The starting design was an antibody Fv directed against a bacterial DUF2442 domain-containing protein.

Target sequence: MSSLRAKINNVVVGRDTLNVELADGRVITAPLTWYPTLLQATAKQLRRWKPCGAGTGIHWPDLDYHLSVEGLLRGSPEAEGVTRRLLVDL

Starting design: VH: EVQLVESGGGLVQPDGSLRLSCAVSGYSVSSVFRWNWIRQTPGKGLEWVASVITKDVTNYNPSVKGRITISRDGSKNTFYLQMNSLRAEDTAVYYCAKDRSSSGDESFDVWGQGTLVTVSS VL: DIQLTQSPSSLSASVGDRVTITCRASKSLSDVGINYLNWYQQKPGRAPKLLIYAASNLQSGVPSRFSGSGSGTHFTLTISSLQPEDFATYYCQQYDIRPLTFGQGTKVEIK

Predicted complex (target, then binder):
């Protein structure tokens, strides 16, 4: 599906959310609690992202961490084992 | 308006333990990602100690790692600093503080009044 | 760790004076136009109070006579016209790399 492969224009970490702007004008907003690796990062580490996967993924080199537009659109949180305890933590 | 109030300070013997509490009002401790402890001594000045974001996501100053645990309790709207194996150099005024922004900007915009911890020699 | 060195360690000034305090970092605190440095004011017996965030942004409720500038490893806090309530100790703090660190402080005294 072509909409699952839209390219990333911008990434912003907001107060409680990860916000991903796509080249086609959509903005994906996901809860930061889905991404414990991003929660623990410094502001500098979070701002140092770059596109990967021909512009359909996000790479944070300082964190060795990746997210895909496809995963974001499907609502796929960070892999089980790290994220599960955060989702149960009220 | 967000308010922070520390408690639990006092005199403790070397190698002893103490738990500090920070009561939060005007905001949910569960809704803000980073809650902090900072301490101050005349010799070392201001020193960041630890941050809690979630139950499983915490950050520690390496100088205190292994002896100090930060935690939070959403049901009491409170977060804690558990200090073990206390040393003379842990004598300080301990402040709790809130980050201005949850976006990783570690600028402390609300502080408690501080609580004194004295480790006797 | 990033060391922050403030200058001067103390100063005496009169009401109405322009006061400048510097903070020097052992590593650059700048990345892509963002400066990872804060300024705080602390009065005796009180907690620190945030004045300036990200080197130059005035915190809500802080008088406009306070300003911050600088980039890289060199930052300044300026009080354009010192008021009686401004006699305090001032600290810089970096949030570029953990552990978060503070400067040693600059005490501003009445003369």

Every structure and outcome described here was computed, and none was measured. Residues are numbered sequentially along each chain; those marked heavy-chain or light-chain belong to the binder, and the rest to the target.

The Fv sat mainly over the target's largely helical stretch from P36 to R48. Heavy-chain I53 and V57 covered L39, while heavy-chain R34 and light-chain R98 hydrogen-bonded to the backbone between L39 and A41. Light-chain D96, heavy-chain D105 and light-chain D31 formed salt bridges with K44, R47 and R48, respectively. Off to one side, heavy-chain F33 and S102 met R15.

Light-chain Y36F ranked lower than the start. The ring still lay against A43 and K44, but without the hydroxyl its hydrogen bond to R47 was gone, as was the salt bridge from heavy-chain D105. The hydroxyl may have helped position that arginine.

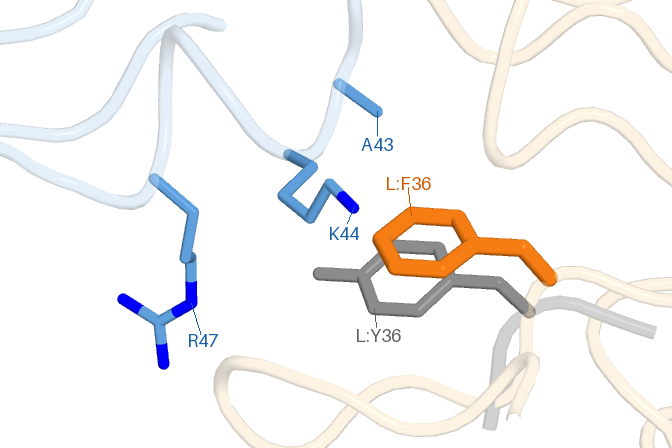
Light-chain Y36F beside A43, K44 and R47, with the old side chain in gray, the new one in orange and target residues in blue. Dashes in these pictures mark polar contacts in a single prediction; the text counts only contacts that most of the models share.

Heavy-chain Y27L/S30L/R34K/V57F was a large predicted loss, with no reliable placement on the target. It shortened heavy-chain R34, which had bonded to the backbone of L39 and A41, and put a bulky ring where heavy-chain V57 had fitted against P36, L39 and Q40. Either could have hurt, but neither was tested alone.

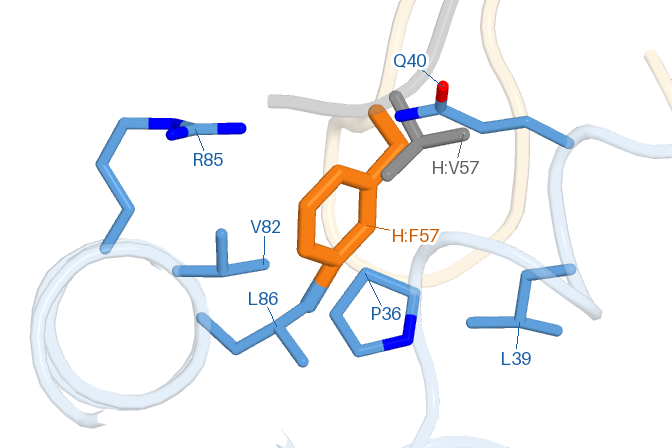
Heavy-chain V57F with P36, L39 and Q40 among the target residues drawn.

Heavy-chain N59R was computed to be unfavorable. The asparagine had only grazed Q40, and the arginine hydrogen-bonded to it. However, heavy-chain V57 came away from L39 and light-chain R98 from T42, suggesting that the longer side chain made its bond at its neighbors' expense.

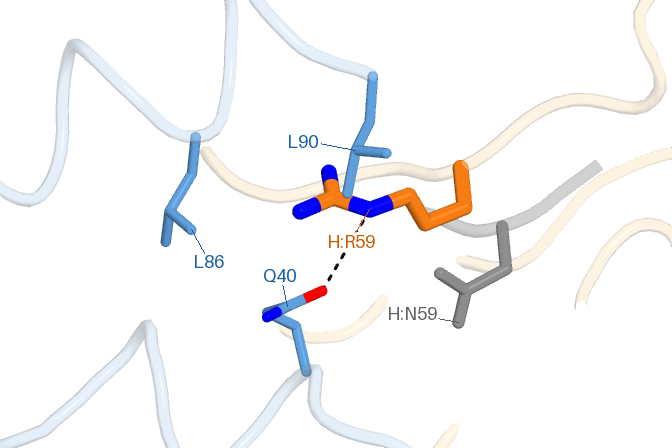
Heavy-chain N59R with Q40, L86 and L90.

Heavy-chain I53L/T54K/N59T with light-chain D31S ranked far lower, and the complex could not be modelled with confidence. The variant removed the acid that had paired with R48, reshaped a side chain covering L39 and put a positive charge nearby. The blame could not be divided among the edits.

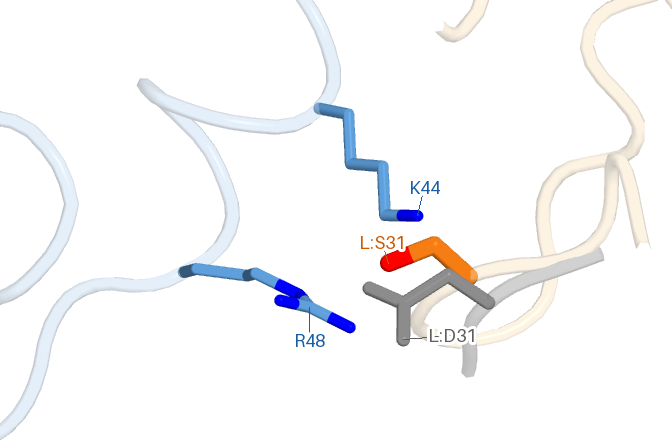
Light-chain D31S near K44 and R48, with the variant laid onto the earlier design's pose.

Heavy-chain G104E was a predicted gain and became the working design. The glycine had made a backbone-to-backbone hydrogen bond with A43; the glutamate's backbone bonded to R47 instead. Elsewhere in CDR-H3, heavy-chain S103 reached the backbone of V13, and heavy-chain E106 met T42 and the backbone of A43, while heavy-chain D105 lost its salt bridge. The glutamate formed no salt bridge of its own, so the benefit probably came from reseating the loop.

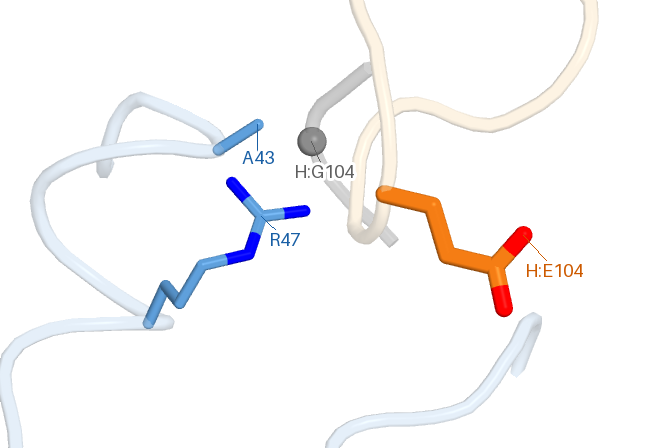
Heavy-chain G104E near A43 and R47, with the old binder laid onto the new pose.

Light-chain I34K ranked about level with the working design and was not kept. Lysine lay along R47 as isoleucine had, presumably using its aliphatic stem. New light-chain contacts with A43, R47 and R48 appeared to offset the lost hydrogen bonds of heavy-chain E104 and E106.

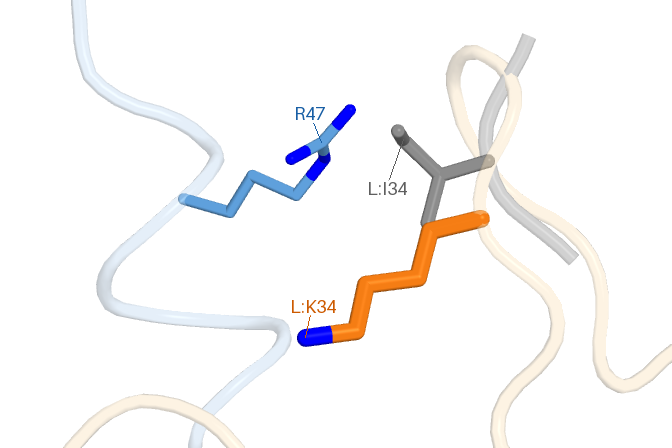
Light-chain I34K beside R47.

Heavy-chain F33W was computed to be neutral, so phenylalanine stayed. Both rings rested against R15, a common pairing for arginine, and the larger one found nothing further to touch.

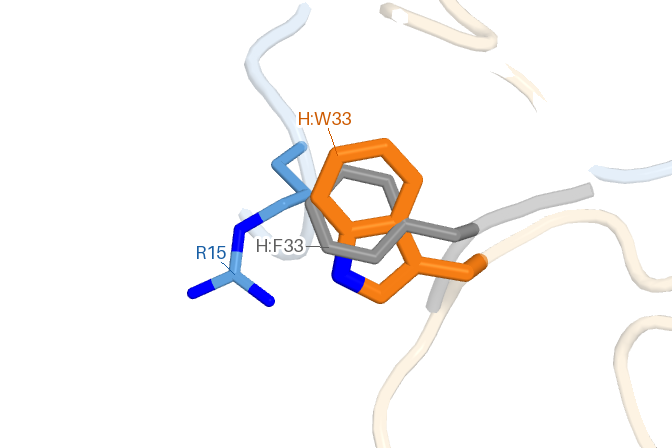
Heavy-chain F33W beside R15.

Heavy-chain R34S/T54V/E104G with light-chain I34T was computed to be strongly unfavorable and gave no dependable binding mode. Restoring the glycine undid the earlier gain, but the starting design had docked with that residue, so the other edits probably contributed. One suspect was the serine, far too short to replace the arginine's reach to the target backbone.

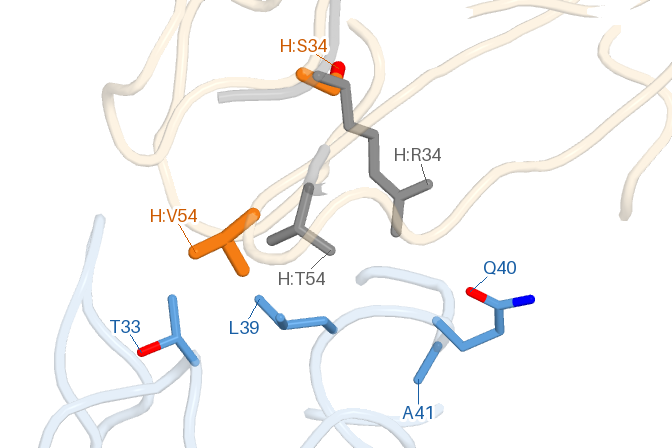
Heavy-chain T54V and R34S near T33, L39, Q40 and A41, with the variant laid onto the earlier design's pose.

Light-chain R98Q ranked lower. Glutamine preserved the contact with T42 but not the hydrogen bonds to the backbone of Q40 and A41, and light-chain Y95 slipped off A43. Carbonyls exposed at a helix end suit a long, positively charged donor, which may explain why a shorter, neutral one fell short.

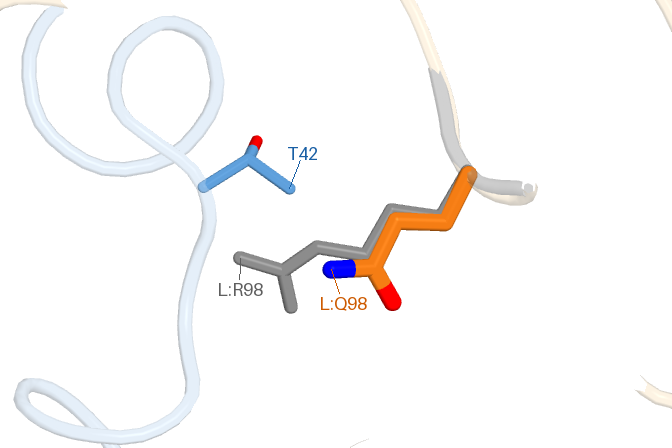
Light-chain R98Q beside T42, with the old binder laid onto the new pose.

Heavy-chain E106S was a predicted loss. The glutamate had touched T42 and hydrogen-bonded to the backbone of A43, whereas serine made no lasting contact. Light-chain R98 also lost its bond to A41. The first turn of a helix exposes backbone NH groups, and a carboxylate with enough reach was probably well suited to capping the one at A43.

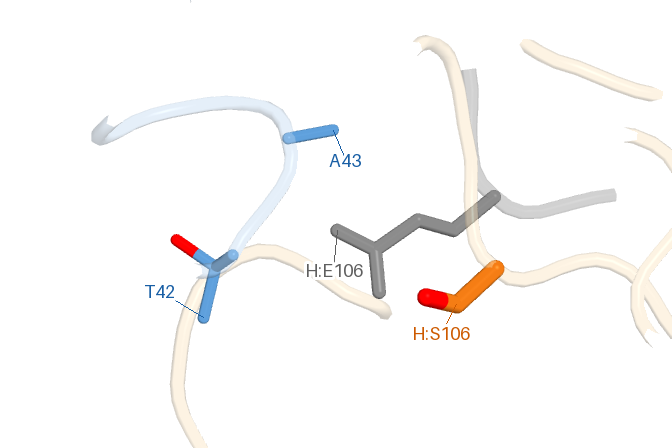
Heavy-chain E106S near T42 and A43.

Heavy-chain Y27S/N59T/E106Y with light-chain I34L ranked far lower, leaving the Fv's position uncertain. Tyrosine replaced the carboxylate at A43 with a bulky neutral ring. That was consistent with the serine result, although the accompanying edits prevented a firm assignment.

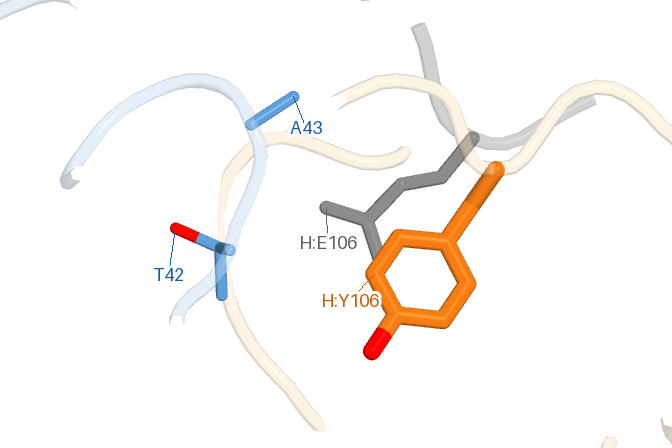
Heavy-chain E106Y near T42 and A43, with the variant laid onto the earlier design's pose.

Light-chain D31F was by itself a large predicted loss, and no trustworthy complex emerged. The aspartate had lain against K44 and formed a salt bridge with R48. Phenylalanine offered bulk without charge, apparently a poor match for this basic patch.

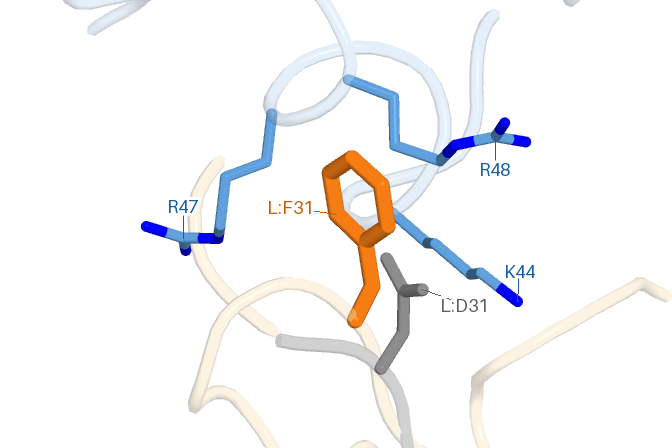
Light-chain D31F near K44, R47 and R48.

Heavy-chain S102I was computed to be favorable and was carried forward. In the working design the serine had only brushed T42 and A43. Isoleucine reached L32, a hydrophobic pairing that plausibly supplied the gain, and heavy-chain N59 picked up a hydrogen bond to Q40.

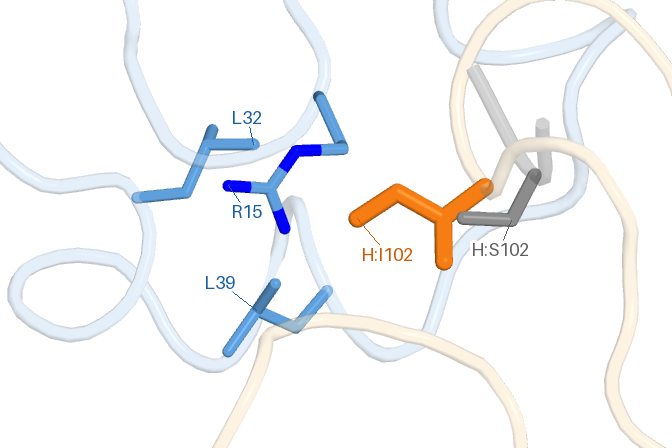
Heavy-chain S102I with R15, L32 and L39.

Heavy-chain V57H ranked far lower. Histidine kept the valine's contacts with P36 and L39 but lost Q40, while heavy-chain Y27 gained a bond to R15 and heavy-chain E106 a contact with A43. These modest shifts did not explain the size of the drop.

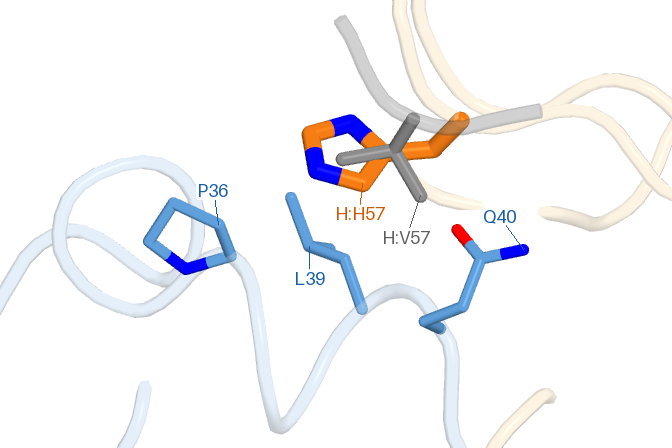
Heavy-chain V57H against P36, L39 and Q40.

Heavy-chain S31P/V57H/I102S/S103L was a predicted gain and became the working design. Heavy-chain L103 gave up the serine's bonds to the backbone of V13 and G14 and settled against L39, which heavy-chain I53 no longer touched. The restored heavy-chain S102 left L32 and took over the bond to V13. Heavy-chain P31 met D16, where the serine had only skimmed R15, and the neighboring CDR-H1 backbone gained hydrogen bonds to R15. This time the histidine touched Q40 as well as P36 and L39. No edit could be credited individually, but one that had been costly alone was evidently tolerated in this setting.

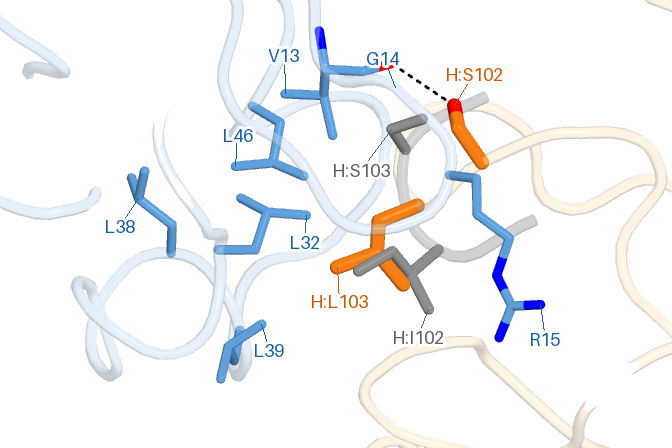
Heavy-chain S103L and I102S with target residues including V13, G14, R15, L32 and L39.

Light-chain I34K, tried on this new background, left the ranking essentially unchanged and was set aside. Lysine kept the contact with R47, and the backbone of light-chain V32 gained a bond to it, but heavy-chain E104 and light-chain Y36 lost their hold there. Contacts around R47 seemed to be traded with no net benefit.

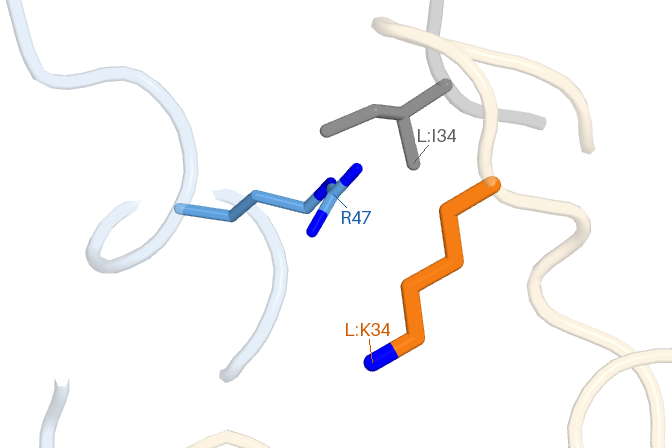
Light-chain I34K next to R47.

Light-chain Y95R was computed to be strongly unfavorable, with no convincing docked arrangement. The tyrosine had rested on A43. Arginine removed that aromatic surface and added positive charge near an already basic helix, and either change may have been responsible.

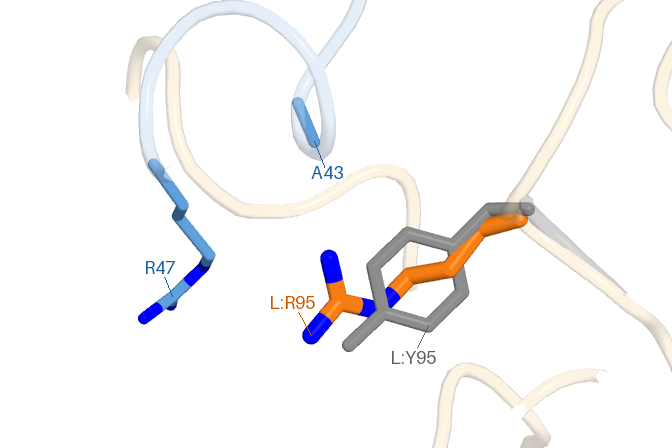
Light-chain Y95R near A43 and R47, with the variant laid onto the earlier design's pose.

The best design overall carried heavy-chain S31P/V57H/G104E/S103L relative to the start. It ranked far higher than the starting design, and its interface was predicted with confidence.

Final design: VH: EVQLVESGGGLVQPDGSLRLSCAVSGYSVSPVFRWNWIRQTPGKGLEWVASVITKDHTNYNPSVKGRITISRDGSKNTFYLQMNSLRAEDTAVYYCAKDRSSLEDESFDVWGQGTLVTVSS VL: DIQLTQSPSSLSASVGDRVTITCRASKSLSDVGINYLNWYQQKPGRAPKLLIYAASNLQSGVPSRFSGSGSGTHFTLTISSLQPEDFATYYCQQYDIRPLTFGQGTKVEIK

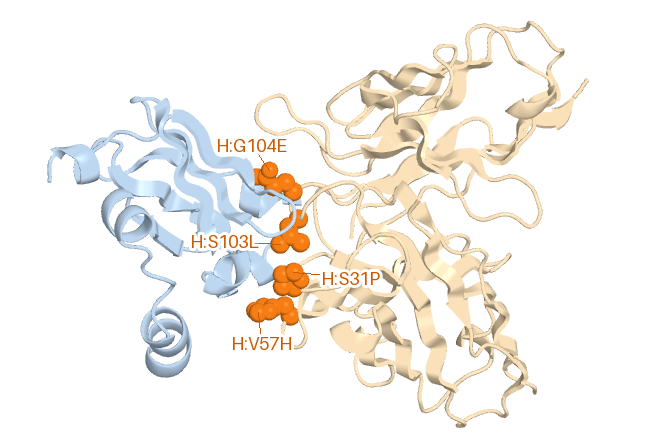
The whole final complex, with the target in pale blue, the binder in pale orange and the side chains that differ from the start as orange spheres.

For this target, the predictions favored acids facing the basic helix: light-chain D31 at R48, light-chain D96 at K44 (present throughout but never varied) and heavy-chain E106 at the backbone of A43. They also favored glutamate over glycine at heavy-chain 104, lying against V13, L46 and R47, and tyrosines at light-chain 36 and 95. The exposed backbone of Q40 and A41 was best served by arginine at light-chain 98, and probably at heavy-chain 34, which was only changed in combination.

Hydrophobic contact from CDR-H3 with L32 or L39 accompanied predicted gains, whether from isoleucine at heavy-chain 102 or leucine at heavy-chain 103. R15 accepted either aromatic tried at heavy-chain 33, and light-chain 34 tolerated isoleucine or lysine. The predictions argued against removing the acids at light-chain 31 and heavy-chain 106, placing arginine at heavy-chain 59 or light-chain 95, and introducing histidine at heavy-chain 57 without the edits that accompanied it.